Scientist: One phenylalanine of the target, an ArpU family transcriptional regulator, sits surrounded by side chains of this 91-residue minibinder.

The target is: MVLDEIETARRAYYFLKSYKSLHTLAERKNERGAFKDKAVELVTEIEAYRDNLDEVKREIFANLFTKKPKETKKLCDLYKVLCVDKIEYRHLKTEILLDFAKSYRKGALLVYKT

The starting binder is: LSKGIRKMTRIVKKVIRKVKARGPAASRLGTRIEKIAERKIKKATVRTKKQLRQLAVAIPKEAFDKYQDTPENDEILDFFLIEFAEEVWAL

Computed backbone of the complex, before any changes:
């Protein structure tokens, strides 16, 4: 079976965009229930993945998904801080997304070519 | 936007179809999740992207809070959540 890297990376990207909504729910002190517990679980898993990345990939991941809006750098500033260009950034971003999809929940985000 | 509600309905039907395909228990739970989603969509006022995201959280919240009662249901609900989140954020 051959991995569809484009679709796999897209699935990982859009799943990871949910982090901010889940994080908000996870931090509410007056929320209770199974879904809040699930939100805490998912946020913890995403943060653990982020924190085990090397410095460059961790900053890219955080800037895409886990930083608060006021902490998010523009790409031109991010390129300068990380000493990368647009092309290298795109390759690193794709590599992160595929790696996340391969490791997350036994491949739940993986898509194969038919 | 009214486009958002139509897209949400389409996403719910798409994801529930995938959930139901996982077996008889998933089909029964998928029917229950679908009814939750239909009720919430019918009652929702969605004029902004924030309101659409609030609806997108409310659906899995009720489903988990009511039906996360066995390891089998937890696994089915996890599948639903991952598929639903990916589709909603692709809007």
């Amino acid at each position: 079976m051959v991995l569809d890297e484009i679709e796999t990376a897209r699935r990982a990207y859009y799943f990871l965009k949910s982090y901010k909504s889940l994080h908000t729910l996870a931090e509410r002190k007056n929320e209770r229930g199974a879904f809040k517990d699930k939100a805490v679980e998912l946020v913890t898993e995403i943060e653990a993945y982020r924190d085990n990345l090397d410095e460059v990939k961790r900053e890219i991941f955080a800037n895409l998904f886990t930083k608060k809006p006021k902490e998010t750098k523009k790409l031109c500033d991010l390129y300068k801080v990380l000493c990368v260009d647009k092309i290298e950034y795109r390759h690193l971003k794709t590599e992160i997304l595929l790696d996340f999809a391969k490791s997350y929940r036994k491949g739940a985000l993986l898509v194969y070519k038919t | 936007l009214s486009k958002g509600i139509r897209k949400m309905t389409r996403i719910v039907k798409k994801v529930i179809r995938k959930v139901k395909a996982r077996g008889p228990a998933a089909s029964r739970l998928g029917t229950r999740i679908e009814k939750i989603a239909e009720r919430k969509i019918k009652k929702a006022t969605v004029r902004t992207k924030k309101q659409l995201r609030q609806l997108a959280v409310a659906i899995p919240k009720e489903a988990f809070d009511k039906y996360q009662d066995t390891p089998e249901n937890d696994e089915i609900l996890d599948f639903f959540l991952i598929e639903f989140a990916e589709e909603v954020w692709a809007l």

Colleague: That is target Phe35, met by binder helices 3 and 4. Helix 4 also runs past target Arg11, Tyr14 and Phe15. These complexes are models, and every binding outcome is predicted rather than measured.

Scientist: Take the binder mutations V57L and E86Q. Val57 grazes target Ser21 and Phe35, while Glu86 forms a salt bridge with target Arg11.

Colleague: The pair is computed to be strongly favorable and becomes the running best. Leu57 rests against Ser21 and Phe35, and Gln86 gives up the bridge but lies against Arg11 and target Phe15. Fuller packing probably helps, though neither mutation can be credited alone.

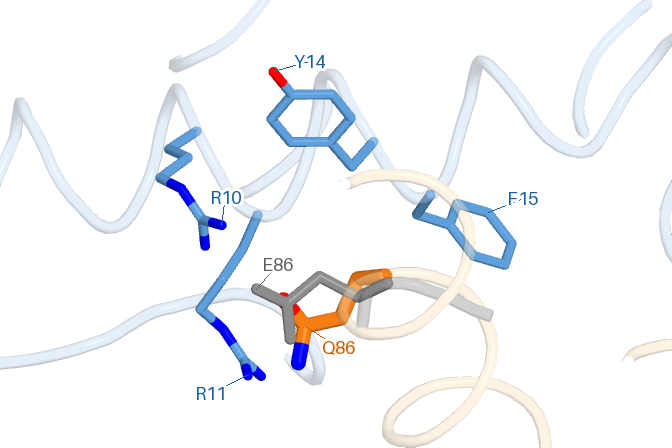
E86Q near target Arg11 and Phe15, with the old side chain gray, the new one orange and target residues blue. Each close-up shows one of several predicted models, with close polar atoms joined by dashes; the description keeps to bonds found in a majority of the models.

Scientist: On that background, what about A85D and A90S? Ala85 skims target Tyr14, Phe15 and Ser18, and Ala90 rests on Tyr14.

Colleague: They are computed to be strongly unfavorable. Asp85 hydrogen-bonds to Ser18, while Ser90 leaves Tyr14. New hydrogen bonds may not repay placing a charge beside aromatic rings.

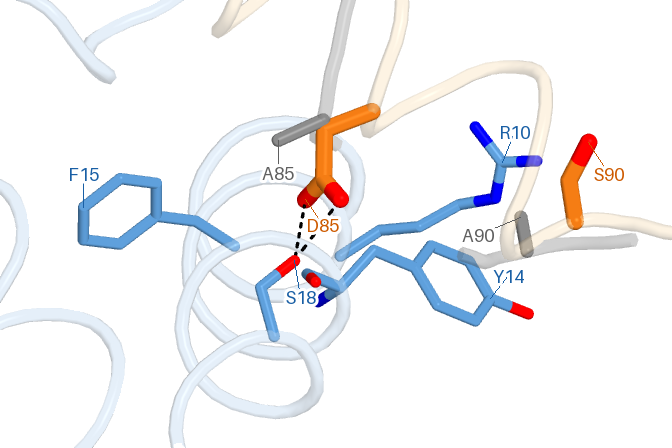
A85D and A90S near target Tyr14, Phe15 and Ser18.

Scientist: And F64D with A90L? Phe64 lies against target Ala34, Phe35 and Lys38, and Ala90 against target Tyr14.

Colleague: This variant is computed to be markedly unfavorable. It has no reliable docked arrangement, so lost aromatic packing is only a possible cause.

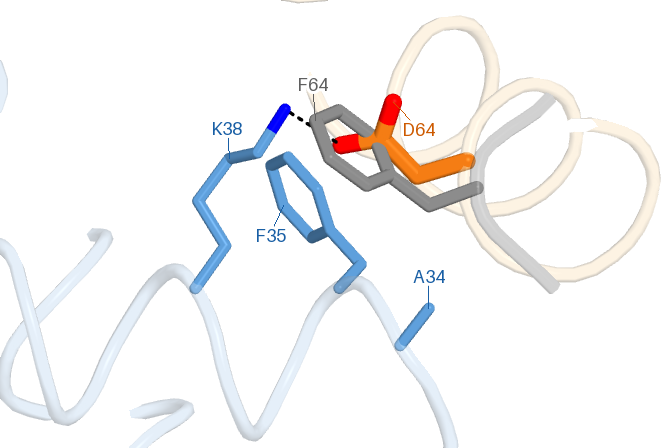
F64D beside target Ala34, Phe35 and Lys38.

Scientist: Suppose that ring changes through F64Y, alongside K18T? Binder Lys18, in helix 1, sits near the like-charged target Arg11.

Colleague: The effect is computed to be about neutral, so neither is kept. Thr18 has no lasting target contact, and Tyr64 keeps the same neighbors, suggesting room for a hydroxyl.

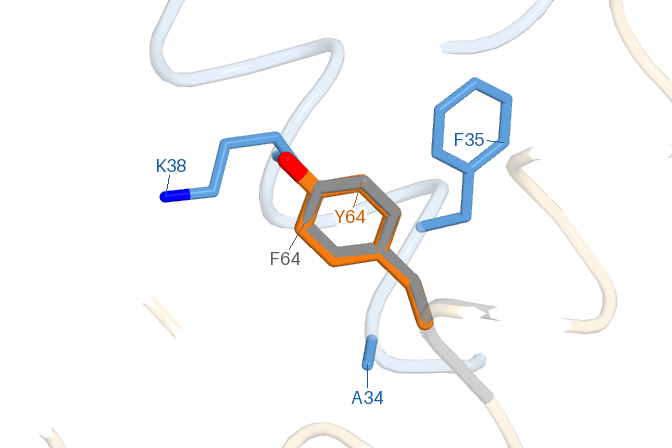
F64Y beside target Ala34, Phe35 and Lys38.

Scientist: What of I82W and A85L? Ile82 touches target Phe15 and Leu109, while Ala85 only brushes the Phe15 area.

Colleague: Together they are computed to be unfavorable. Both touch Phe15, but Trp82 trades Leu109 for target Arg105 and Ala108, and binder Leu81 loses target Leu42. The added bulk may shift helix 4.

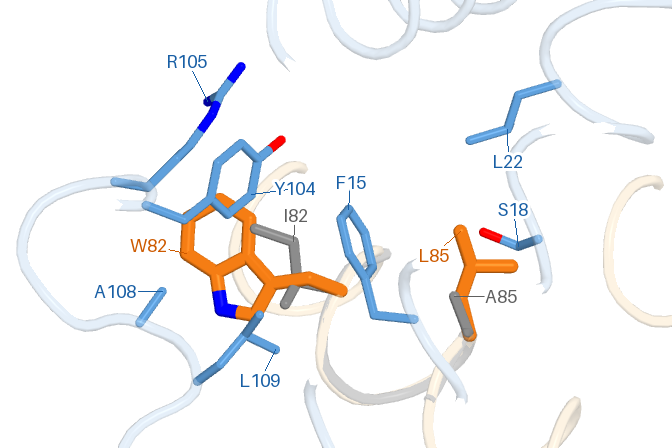
I82W and A85L near target Phe15, Arg105, Ala108 and Leu109.

Scientist: How about D65N and E83M? Asp65 hydrogen-bonds to the backbone of target Ala34 and Phe35, and Glu83 pairs with target Arg11.

Colleague: That is computed to be strongly unfavorable. Asn65 keeps the backbone bonds, while Met83 touches Arg11 without a salt bridge. Removing acids plausibly weakens attraction to this largely basic site.

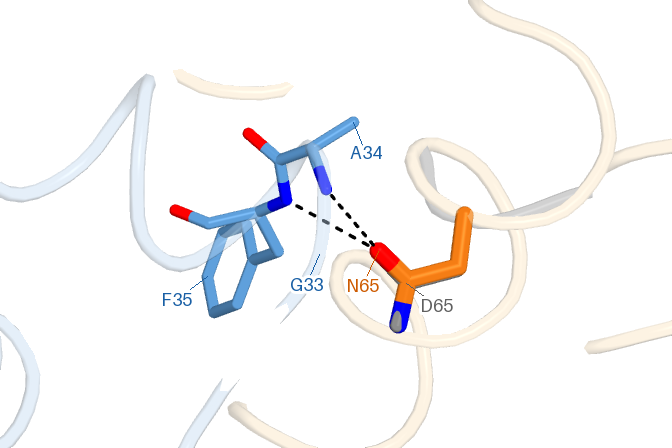
D65N beside target Gly33, Ala34 and Phe35.

Scientist: And L81M with A90R? Leu81 contacts target Phe35 and Leu42, and Ala90 contacts target Tyr14.

Colleague: The combination is computed to be very unfavorable. Met81 adds target Lys38 and Ala39, and Arg90 stays on Tyr14, but binder Lys61 loses its bridge to target Glu31. The longer side chains may unsettle helix 3.

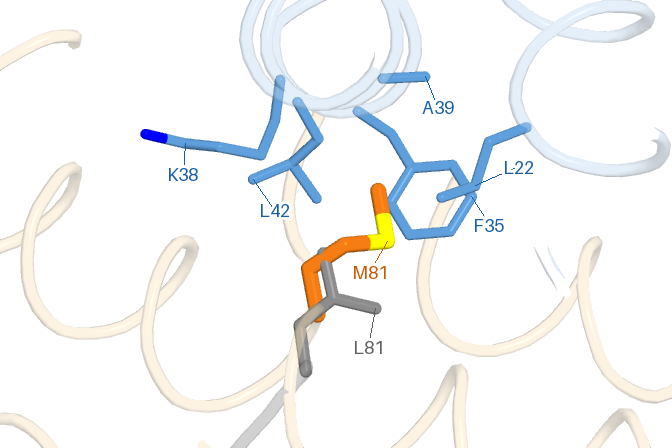
L81M among target Phe35, Lys38, Ala39 and Leu42.

Scientist: What happens with D78E and I82D? Asp78 bridges target Lys38 and Arg105 near Glu41, and Ile82 sits on target Phe15 and Leu109.

Colleague: They are computed to be strongly unfavorable, and the binder cannot be placed with confidence. I suspect a carboxylate suits that hydrophobic patch poorly.

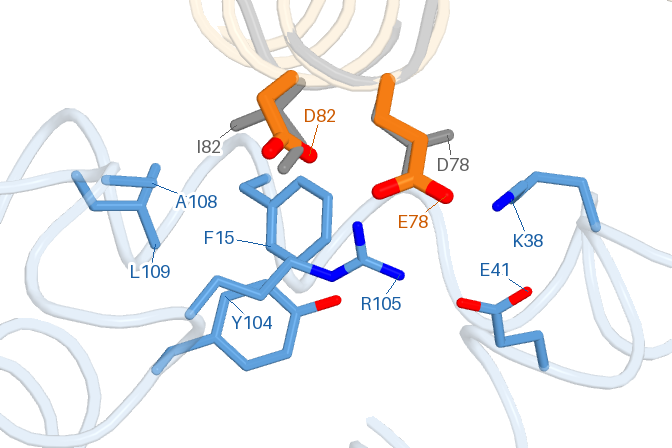
D78E and I82D laid onto the earlier design's pose, near target Phe15, Lys38 and Arg105.

Scientist: Consider P60Y and Q68D. Pro60 touches target Phe35, and Gln68, in a binder loop, touches target Ala34.

Colleague: These are computed to be unfavorable by a wide margin. Tyr60 stays on Phe35, but binder Leu81 loses it, and Asp68 lets go of Ala34. The tyrosine may crowd Leu81 away.

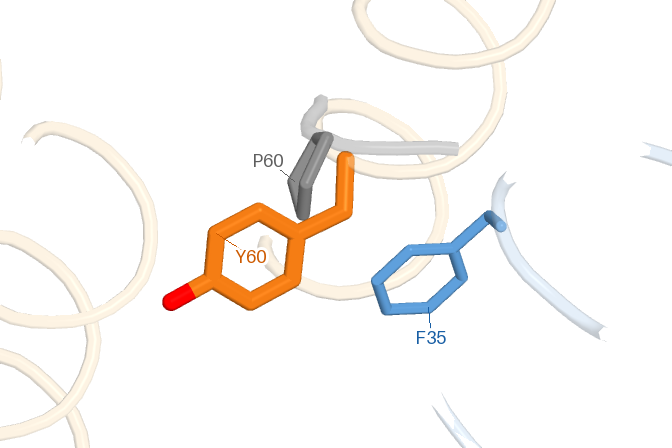
P60Y beside target Phe35.

Scientist: What about K61Y and Q86M? Lys61 bridges target Glu31 and leans on Phe35, while Gln86 meets target Arg11 and Phe15.

Colleague: The variant is computed to be strongly unfavorable. Tyr61 adds target Leu25 and Met86 adds target Tyr14, but the bridge and binder Asp65's backbone bonds disappear. Those losses probably outweigh the extra packing.

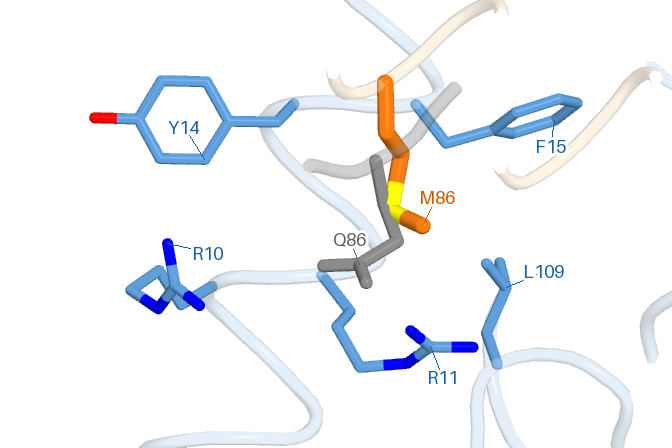
Q86M near target Arg11, Tyr14 and Phe15.

Scientist: And I82L with W89Q? Ile82 contacts target Phe15 and Leu109, and Trp89 spans target Tyr14, Lys17 and Ser18.

Colleague: This pair is computed to be unfavorable. Leu82 keeps only Phe15. Gln89 retains the tryptophan's neighbors but presumably covers them less fully.

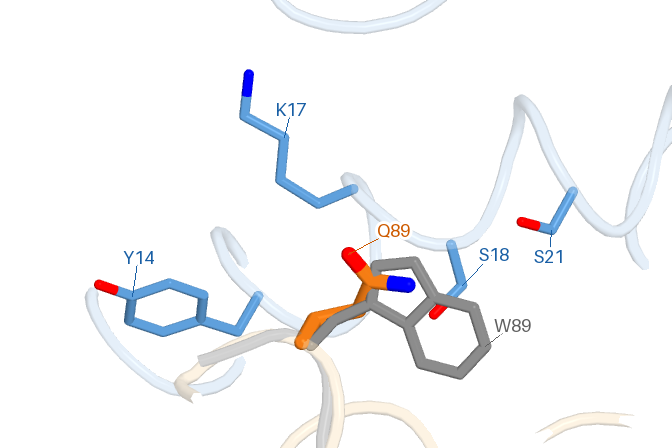
W89Q beside target Tyr14, Lys17 and Ser18.

Scientist: How do K61E and E83L fare? The original residues form salt bridges with target Glu31 and Arg11, respectively.

Colleague: They are computed to be heavily unfavorable, with no dependable pose. Glu61 might repel Glu31, and leucine cannot pair with arginine's charge.

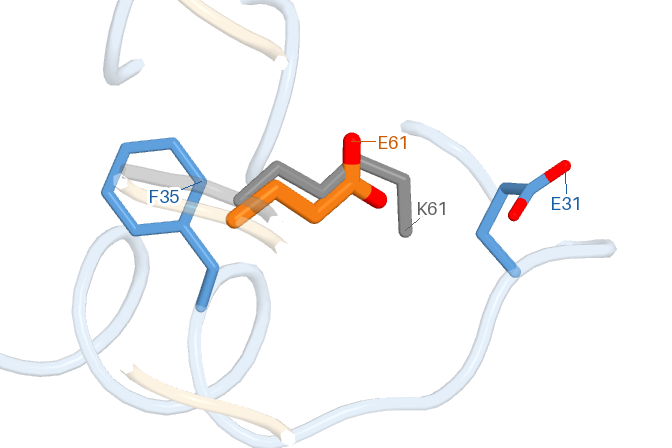
K61E near target Glu31 and Phe35.

Scientist: What of K61N with D74G? Lys61 pairs with target Glu31, and Asp74 with target Lys38.

Colleague: This too is computed to be strongly unfavorable, and its placement is uncertain. Losing both charges may matter, and glycine could loosen helix 4.

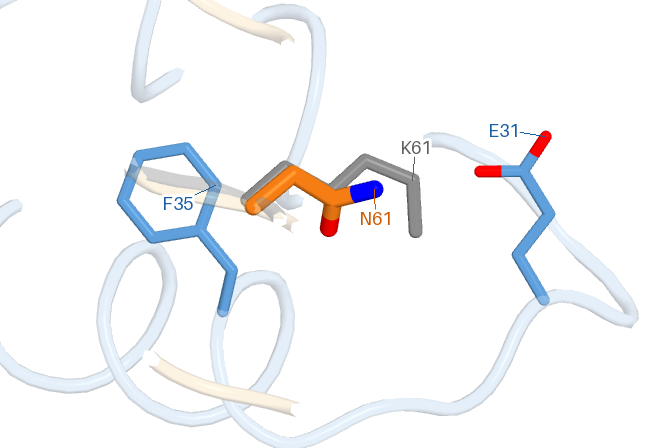
K61N near target Glu31 and Phe35.

Scientist: And K18R with I82F? Lys18 lies near target Arg11, and Ile82 against target Phe15 and Leu109.

Colleague: The result is computed to be very unfavorable. Arg18 still faces a like charge. Phe82 touches target Phe15, Leu42, Tyr104 and Arg105, while binder Leu81 loses Leu42. As with tryptophan, a ring here may displace neighboring packing.

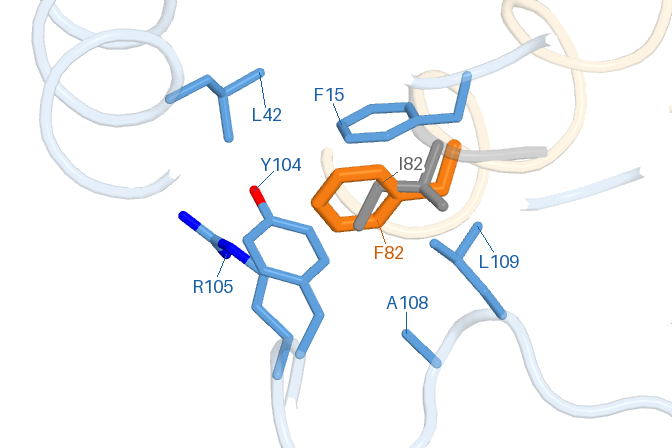
I82F among target Phe15, Leu42, Tyr104 and Arg105.

Scientist: Consider L57Y with Q86M. Leu57 touches target Ser21 and Phe35, and Gln86 touches target Arg11 and Phe15.

Colleague: They are computed to be strongly unfavorable. Tyr57 gains a hydrogen bond to Ser21, and Met86 adds target Tyr14 and Leu109. The contacts do not explain this outcome.

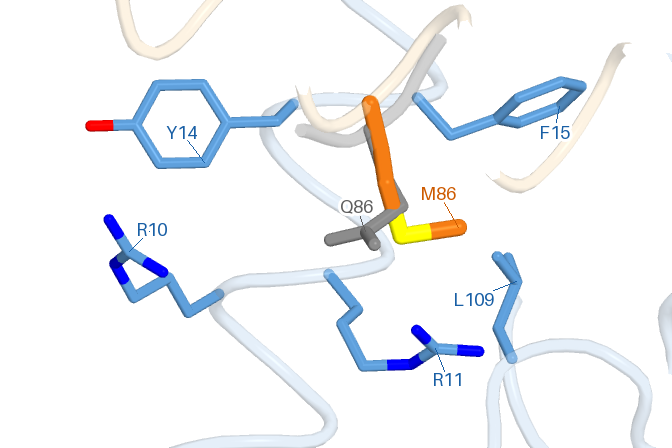
Q86M near target Arg11, Tyr14, Phe15 and Leu109.

Scientist: What about Q86I and L91Q? Gln86 lies on target Arg11 and Phe15, while the binder's terminal Leu91 has no persistent target contact.

Colleague: This variant is computed to be favorable and becomes the running best. Ile86 keeps both neighbors, and Gln91 stays free. Binder Trp89 gains a hydrogen bond to target Lys17's backbone, though Leu57 loses target Ser21. Isoleucine may better suit Phe15 and arginine's nonpolar stem, but its effect is not isolated.

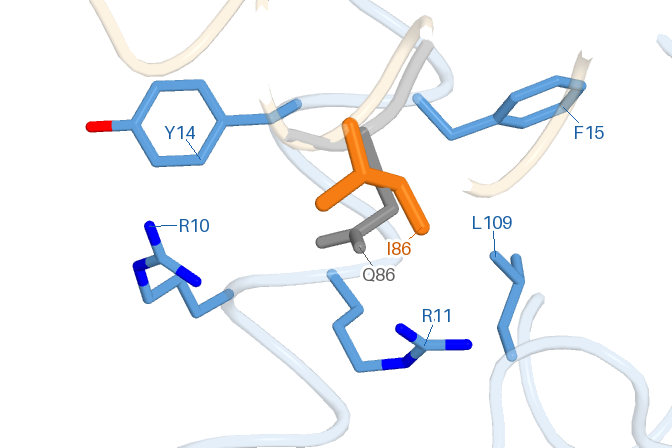
Q86I near target Arg11 and Phe15.

Scientist: From there, what about K61Y and F64D? Lys61 meets target Glu31 and Phe35, and Phe64 covers target Ala34, Phe35 and Lys38.

Colleague: The pair is computed to be strongly unfavorable. Asp64 gains a bridge to Lys38, but Tyr61 keeps only Phe35, and binder Asp65's backbone bonds vanish. Both K61Y variants lose those bonds, suggesting that tyrosine disturbs the seating of helix 3.

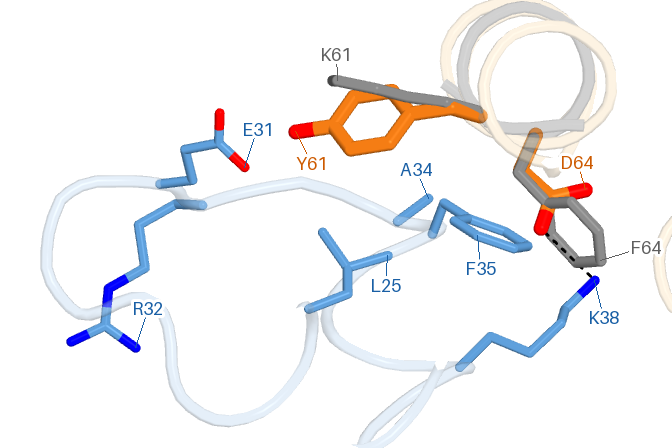
K61Y and F64D near target Glu31, Ala34, Phe35 and Lys38.

Scientist: Which design ranks highest overall?

Colleague: The one carrying V57L, E86I and L91Q, computed to be strongly favorable relative to the start, with a confidently modeled interface.

Its sequence is: LSKGIRKMTRIVKKVIRKVKARGPAASRLGTRIEKIAERKIKKATVRTKKQLRQLALAIPKEAFDKYQDTPENDEILDFFLIEFAIEVWAQ

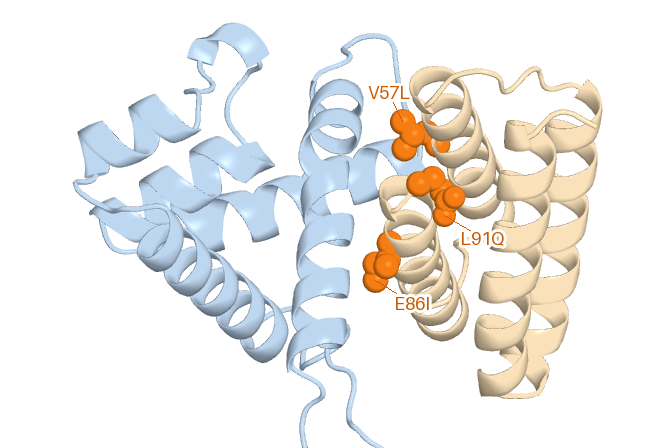
The final complex, with the target pale blue, the binder pale orange and side chains differing from the start as orange spheres.

Scientist: So what does this target want from a binder?

Colleague: Since mutations come in pairs, single-position preferences are inferences. Around target Phe35, the predictions favor binder Leu57, Pro60, Leu81 and an aromatic ring at 64. Along target Tyr14 and Phe15, they favor isoleucines at binder positions 82 and 86, a broad Trp89, and small alanines at 85 and 90.

They also favor keeping the polar anchors: binder Lys61 with target Glu31, Asp74 and Asp78 with target Lys38, Asp78 also with target Arg105, Glu83 with target Arg11, and Asp65 with the target backbone. They disfavor removing those charges, putting acids on the hydrophobic patches, and placing rings at 82. Extra contacts alone do not make for better predicted binding.